Side-chain replacements in a minibinder against a Heliorestis cofactor biosynthesis protein

The surface covered by the binder consists mostly of loops, rich in polar and charged side chains, together with a short stretch of strand and a few nonpolar residues. It belongs to the dinitrogenase iron-molybdenum cofactor biosynthesis protein from Heliorestis, and the sequence used may be one domain of that protein. All structures and changes in binding described here are computed, and none has been confirmed by measurement.

Target sequence: MIRVAVASSDGKVVNQHFGRAKQFLIFEIVEDHFQFLEIRYTSPACTGQDHREGQMSQTIEMLADCRAVFVSQIGPGASEKLLAKGIVPYRIANFIEEAIKEWMVIEGLSFD

Starting binder sequence: MNKYVKEILNGGGYDDPYDALMTIQIVFKKEDDKEKFLEVFEIYLKKHKVKRSIAEEVIEDLKFLGESEKFLEKLAEIAKEYAVEDN

Structure prediction before any mutation:
Amino acid sequence: MIRVAVASSDGKVVNQHFGRAKQFLIFEIVEDHFQFLEIRYTSPACTGQDHREGQMSQTIEMLADCRAVFVSQIGPGASEKLLAKGIVPYRIANFIEEAIKEWMVIEGLSFD
Amino acid sequence: MNKYVKEILNGGGYDDPYDALMTIQIVFKKEDDKEKFLEVFEIYLKKHKVKRSIAEEVIEDLKFLGESEKFLEKLAEIAKEYAVEDN
Repeated sequence: MIRVAVASSDGKVVNQHFGRAKQFLIFEIVEDHFQFLEIRYTSPACTGQDHREGQMSQTIEMLADCRAVFVSQIGPGASEKLLAKGIVPYRIANFIEEAIKEWMVIEGLSFD
Repeated sequence: MNKYVKEILNGGGYDDPYDALMTIQIVFKKEDDKEKFLEVFEIYLKKHKVKRSIAEEVIEDLKFLGESEKFLEKLAEIAKEYAVEDN
């Protein structure tokens, strides 16, 4: 079961910074298609007191079943922690459908 | 004007101006209309009283995402002129 996470505030575009995202949309990859699974809610890592490891670690653990996460921006610390958990961060600012399709082509998961 | 952008300009439910501006940029990038994005960027900054730090964050992220120096300079001029001072 292949899953990807998308940082989106509107369900249409990849428009959120990883550290400020309050939700991630989870999609499942099924052969050459993908489908929406669920929304997972989180507290932003940058909540005003600090943007540090405790909150970031909770968000990363929440995504532990995902192969990839799509964001408009991500810091090097968060990127390294995701990679250590086997989650590849992709910086992309596009419509969600286009971002996932492009990723699927790169990964060899598309029949296009 | 794209209907989705029109809704965003009229207060289309974004708490964070960063998210709104990134969405607008994505729409006009797909339409290949950077000049319209420059126009709407100015309108959004003024209408929603966007702080300069937020406008500059958007510009920095667009730089990292590979936008041209010339385009980024035009955005920076607009942010300097029309974004609200931080304090």

The 87-residue binder meets the target mainly through its second and fourth helices, with further contacts from the first helix and the loop after it. Replacements are always in the binder. Each variant is compared with the parent, the best design up to that point.

Lys34Ile changes a third-helix residue that has no steady contact with the target. Predicted binding is improved, and the variant becomes the parent. Ile34 makes no steady contact either, but elsewhere binder Tyr18 now packs against target Gln16, binder Asp19 against target Asn15, and binder Asp61 forms a salt bridge with target Arg91. The effect is presumably indirect, perhaps through the packing of the binder's own helices.

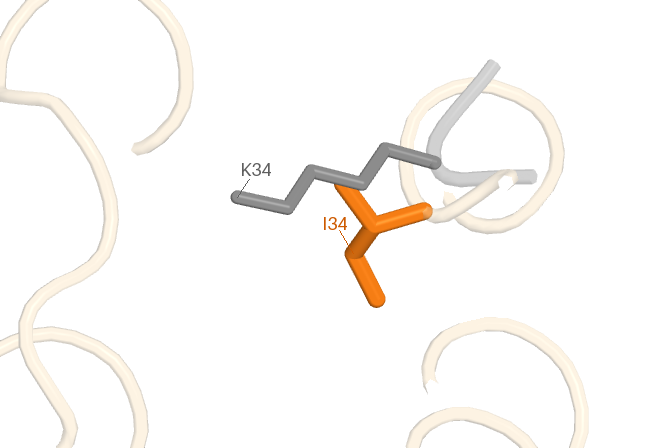
Lys34Ile, with no target residue near enough to draw; in the close-ups the old side chain is gray, the new one orange and target residues blue. Here and below, any dashes link polar atoms that lie close in one sampled model; the text follows the consensus of the predictions, so the two can differ.

Asp19Lys reverses the charge of a second-helix residue that hydrogen-bonds to target Ser9 and Gln16 and packs against Asn15 and Gln16. Predicted affinity decreases sharply, and the model gives no reliable placement of the binder. Lysine is longer than aspartate and cannot accept hydrogen bonds with its charged group, so it probably cannot serve this polar site.

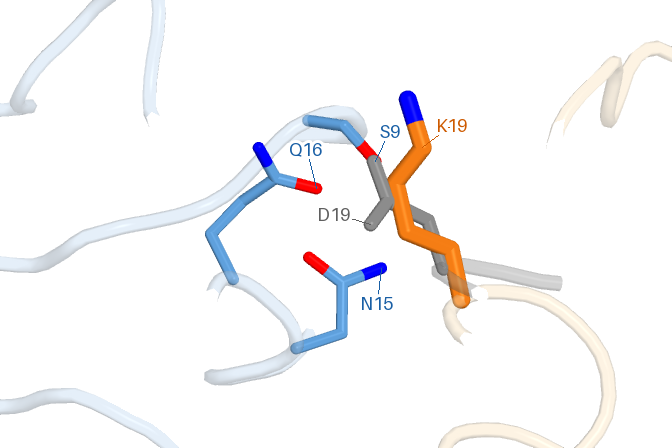
Asp19Lys with target Ser9, Asn15 and Gln16.

One turn along the helix, Thr23Trp replaces a residue that rests on target Val13 and hydrogen-bonds to Asn15. Predicted affinity is much lower, again without a dependable bound arrangement. The likely cause is that the large indole ring does not fit where the helix lies close to the target loop.

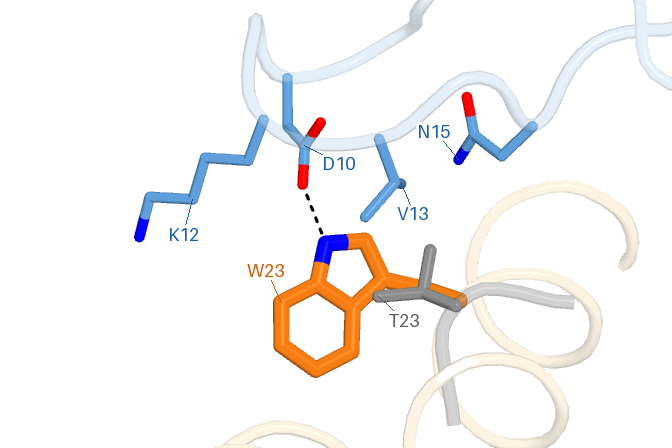
Thr23Trp with target Asp10, Lys12, Val13 and Asn15.

Ile26Gly removes a second-helix side chain that packs against target Val13, Ala93, Asn94 and Phe95. Predicted binding is reduced. Glycine only grazes Ala93 and Phe95, and the contacts of binder Tyr18 with target Gln16 and binder Asp61 with target Arg91 disappear. Binder Thr23, Gln25 and Val27 pick up contacts with target Asp10, the Ala93 backbone and Phe95, respectively, but these apparently do not make up for leaving a largely nonpolar patch unfilled.

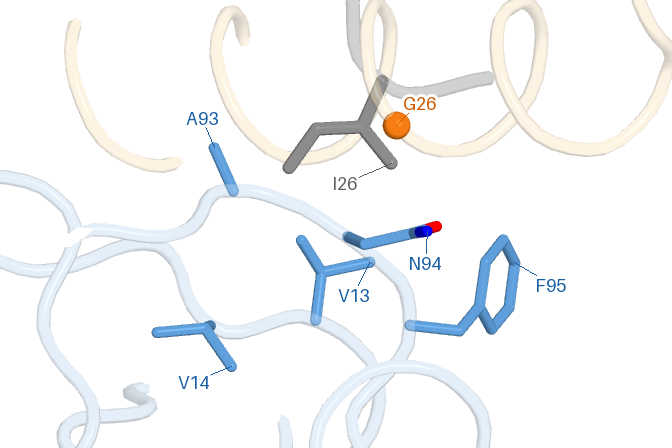
Ile26Gly with target Val13, Val14, Ala93, Asn94 and Phe95.

In the fourth helix, Asp61Glu lengthens a residue that packs against and hydrogen-bonds to target Gln73 while pairing with Arg91. Predicted affinity decreases. Glu61 keeps the salt bridge but loses Gln73. Binder Tyr18 and Asp19 also stop packing against target Gln16, and Tyr18 gains a contact with Arg20. Charge alone therefore seems insufficient, and the shorter aspartate is probably better placed to engage both partners.

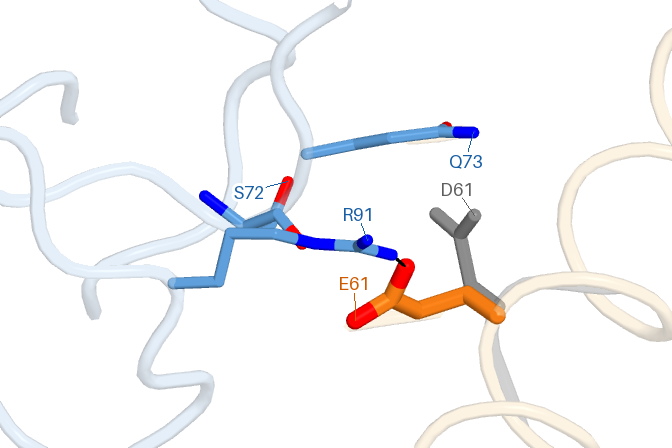
Asp61Glu with target Ser72, Gln73 and Arg91.

Lys30His/Phe64Asn alters both main helices. In the parent, Lys30 lies against target Phe95 and forms a salt bridge with Glu98, while Phe64 packs against target Arg91. The pair gives lower predicted affinity. His30 retains Phe95 but not Glu98, and Asn64 makes only a marginal contact with target Gln73. Binder Leu65 now touches Arg91, while the Asp61 salt bridge to it and the packing of binder Asp19 on target Asn15 are lost. This variant alone cannot apportion the effect between its replacements.

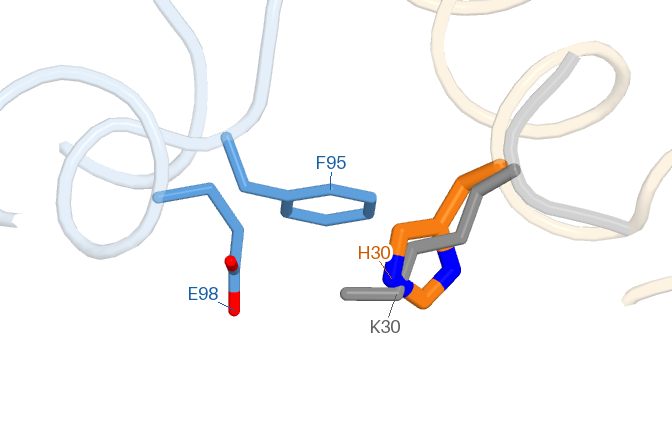
Lys30His with target Phe95 and Glu98.

Ile26Gln puts a polar side chain at the position that covers target Val13, Ala93, Asn94 and Phe95. Predicted binding is greatly reduced, and no trustworthy complex is obtained. Burying an amide without suitable hydrogen-bond partners may cost even more than the gap left by glycine.

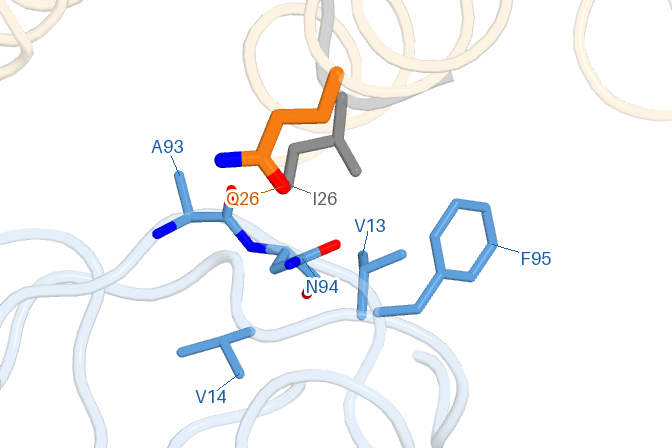
Ile26Gln, laid onto the parent's pose, with target Val13, Val14, Ala93, Asn94 and Phe95.

Lys30His is next made alone, replacing the lysine that contacts target Phe95 and Glu98. Predicted affinity is lower. Histidine still packs against Phe95, but the Glu98 salt bridge is gone, as is that between binder Asp61 and target Arg91. A shorter, mostly uncharged side chain is plausibly a poorer partner for Glu98. This replacement could account for the earlier paired result, leaving the effect of Phe64Asn unknown.

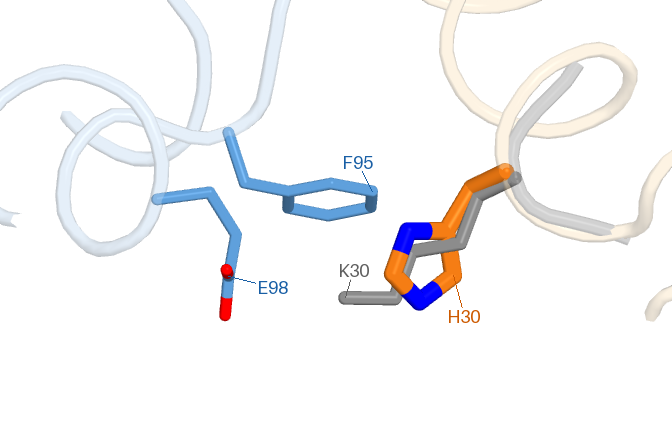
Lys30His as a single replacement, with target Phe95 and Glu98.

Phe64Asp exchanges the ring that packs against target Arg91 for a small acid. Predicted binding is essentially unchanged, and the parent is kept. Asp64 hydrogen-bonds to target Gln73 and takes over the Arg91 salt bridge from binder Asp61. The new polar contacts appear roughly to offset those given up.

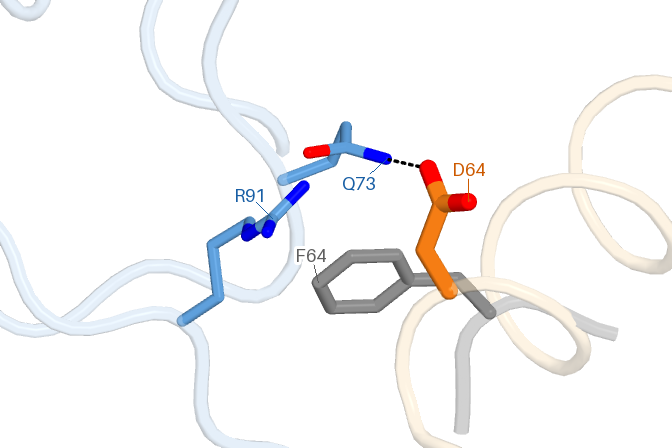
Phe64Asp with target Gln73 and Arg91.

Thr23Ser removes a methyl group from the residue that contacts target Val13 and Asn15. Predicted affinity increases, and the replacement is carried forward. Ser23 no longer packs against Val13, but it keeps the Asn15 hydrogen bond and adds one to target Asp10. The backbone of binder Asp19 also gains a hydrogen bond to Asn15. The smaller side chain probably has more freedom to orient its hydroxyl, consistent with the tight space suggested by tryptophan.

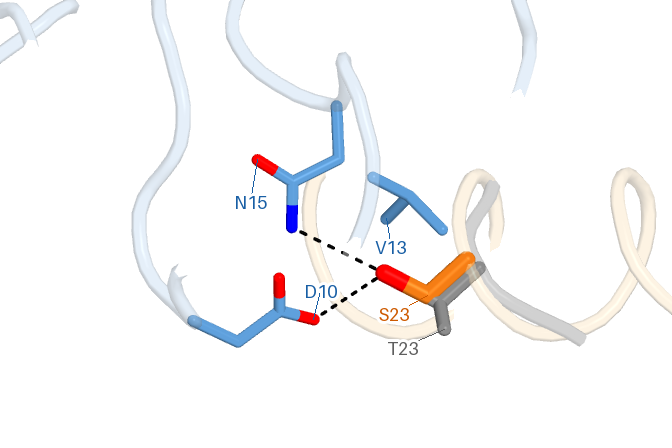
Thr23Ser with target Asp10, Val13 and Asn15.

Leu65Phe enlarges a fourth-helix residue that only brushes target Ala93. Predicted binding is greatly improved, and this variant becomes the parent. Phe65 packs against target Ser72, Arg91, Ile92 and Ala93, although binder Tyr18 stops packing against Ser72. The ring likely fills space along the target strand that leucine leaves open, burying additional surface.

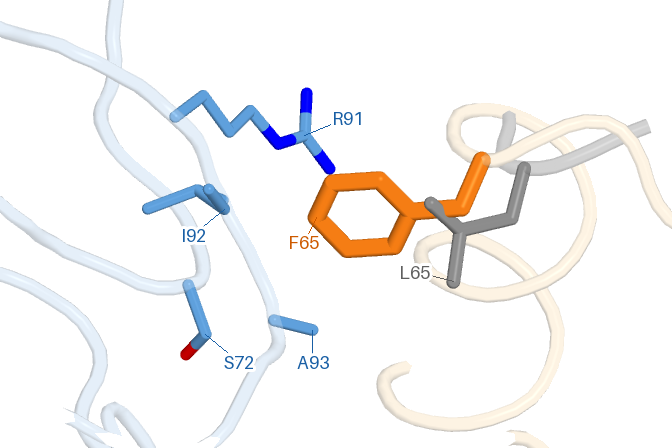
Leu65Phe with target Ser72, Arg91, Ile92 and Ala93.

Tyr18Arg/Lys30Arg changes both ends of the second helix. Tyr18 packs against target Gln16 and His17 and hydrogen-bonds to Ser72, and Lys30 contacts target Phe95 and Glu98. Predicted affinity decreases. Arg30 preserves the lysine's contacts, whereas Arg18 loses those of the tyrosine and lies against the like-charged target Arg20. Binder Asp19 also loses its hydrogen bond to target Ser9. Position 18 is the more plausible cause, though neither replacement is tested separately.

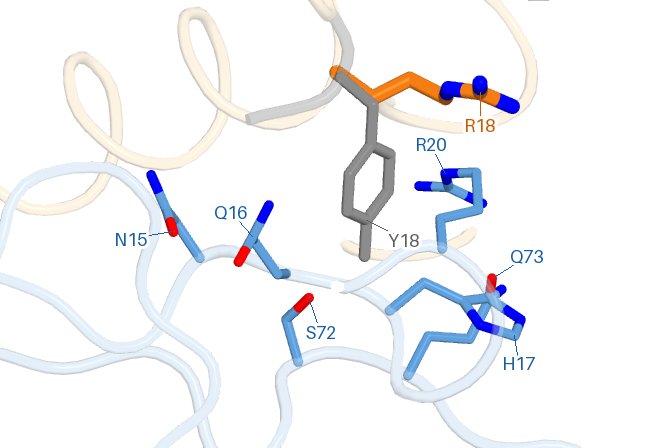
Tyr18Arg with target Asn15, Gln16, His17, Arg20, Ser72 and Gln73.

Tyr4Lys replaces a first-helix residue that hydrogen-bonds to target Asp10 and packs against Lys12. The result is reduced predicted binding. Lys4 makes no steady contact with the target, despite a charge that might complement Asp10. The rigid ring and its hydroxyl probably suit the site better than a flexible cation, which target Lys12 may repel.

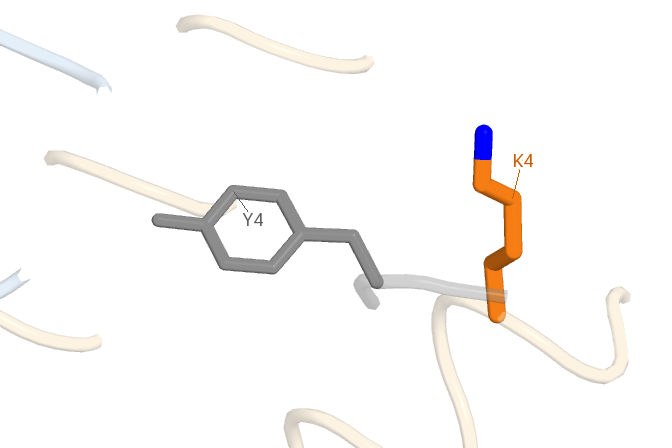
Tyr4Lys, with the parent laid onto the new pose and no target residue near enough to draw.

Phe64Lys introduces a positive charge where the ring rests on target Arg91. Predicted affinity is lower. Lys64 scarcely reaches target Gln73 and Arg91, and the salt bridge from binder Asp61 to Arg91 is lost. Binder Tyr18 also trades packing on target Gln16 and His17 for Ser72. Since aspartate is tolerated here in an earlier parent, the problem is likely the like charge beside Arg91 more than the missing ring.

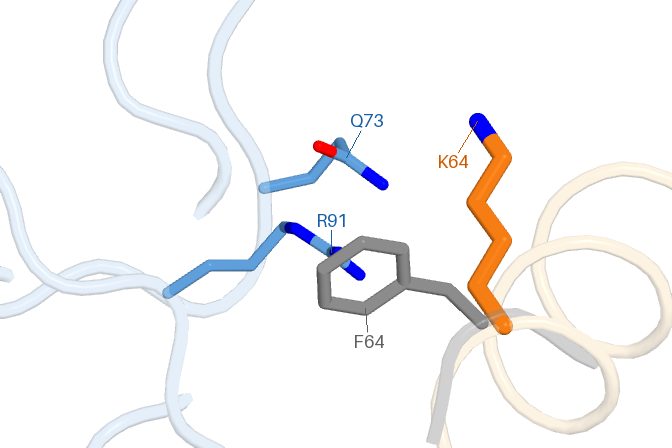
Phe64Lys with target Gln73 and Arg91.

Ser23Pro/Val27Ser changes successive turns of the second helix, where Ser23 hydrogen-bonds to target Asp10 and Asn15 and Val27 lightly touches Phe95. Predicted affinity falls steeply. The binder adopts a different pose, with Pro23 packed against target Asn15 and Ser27 just reaching Ala93. Proline lacks the hydroxyl and tends to distort helices, which makes it the likelier cause, but a contribution from Val27Ser cannot be excluded.

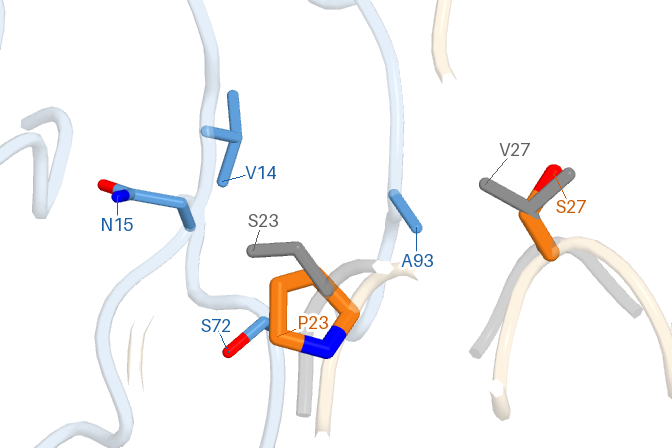
Ser23Pro/Val27Ser, with the parent laid onto the new pose, and target Val14, Asn15, Ser72 and Ala93.

Lys6Glu/Glu42Lys reverses charges in the first and third helices, at positions with no steady target contact. Predicted affinity is higher, and both replacements enter the parent. Neither new residue makes a steady contact, so the interface does not explain the result, and neither can be credited individually.

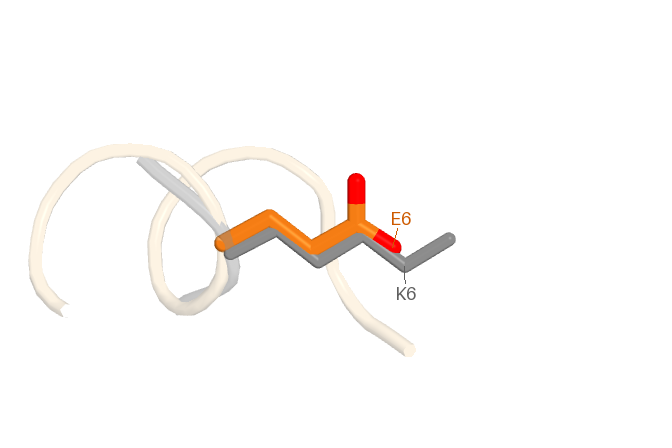
Lys6Glu, with no target residue near enough to draw.

Lys30Met substitutes an uncharged side chain of similar length for a lysine that, in this parent, packs against target Phe95 without a steady salt bridge to Glu98. Predicted binding is greatly reduced. Met30 still packs against Phe95, so the contacts do not account for the size of the change. Taken with the histidine variant, the result suggests that a positive charge near Glu98 matters even without a persistent ion pair.

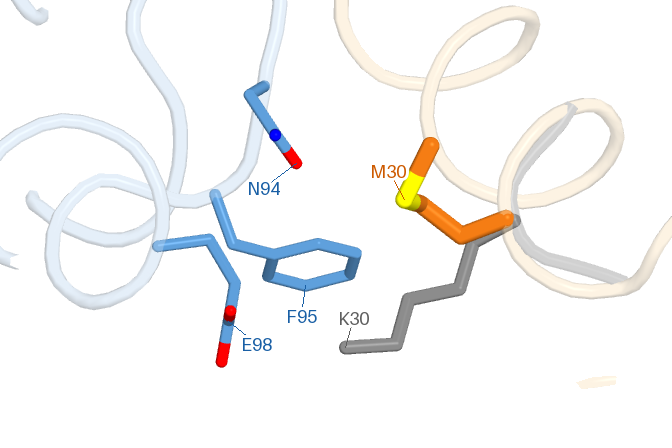
Lys30Met with target Asn94, Phe95 and Glu98.

Ile26Phe places an aromatic ring at the position packed against target Val13, Ala93, Asn94 and Phe95. Predicted affinity is far lower, and the binder cannot be positioned with confidence. The ring is probably too bulky. Together with glycine and glutamine, it indicates that both size and nonpolar character matter here.

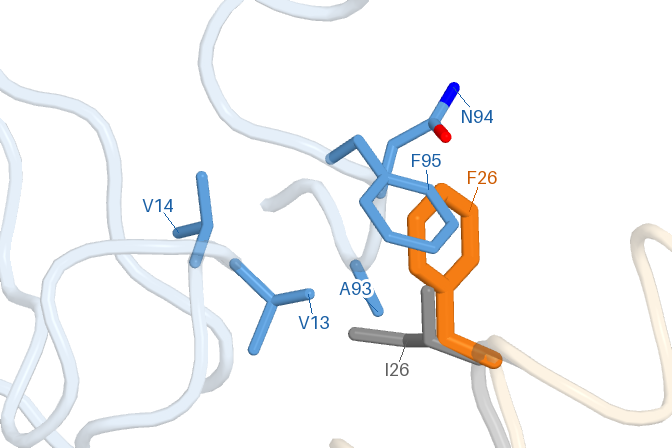
Ile26Phe, laid onto the parent's pose, with target Val13, Val14, Ala93, Asn94 and Phe95.

The best design overall carries Lys6Glu/Thr23Ser/Lys34Ile/Glu42Lys/Leu65Phe. Its interface is modelled with confidence, and its predicted affinity is much higher than that of the starting binder.

Final binder sequence: MNKYVEEILNGGGYDDPYDALMSIQIVFKKEDDIEKFLEVFKIYLKKHKVKRSIAEEVIEDLKFFGESEKFLEKLAEIAKEYAVEDN

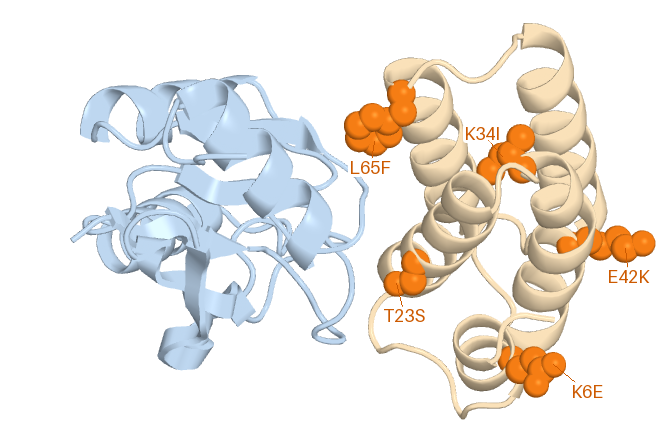
The final complex, with the target in pale blue, the binder in pale orange and side chains that differ from the start as orange spheres.

The predictions favor closely fitted nonpolar side chains beside target Ala93: isoleucine at binder position 26, between target Val13 and Phe95, and phenylalanine at 65, along target Arg91 to Ala93. On the target loop from Ser9 to His17 they favor hydrogen-bonding residues, namely aspartate at binder position 19, serine at 23 and tyrosine at 4 and, less certainly, at 18. Binder Tyr14 also contacts target Asp10, and binder Asp15, Asp16 and Glu57 pair with target Lys22 or Arg20, but these positions are untested.

Near target Gln73 and Arg91, the models prefer the short aspartate at binder position 61 and accept phenylalanine or aspartate at 64. Lysine is favored at binder position 30, beside target Phe95 and Glu98. The predictions argue against positive charge at binder positions 4, 19, 64 and probably 18, against bulk and probably proline at 23, against a missing, polar or oversized side chain at 26, and against loss of the charge at 30.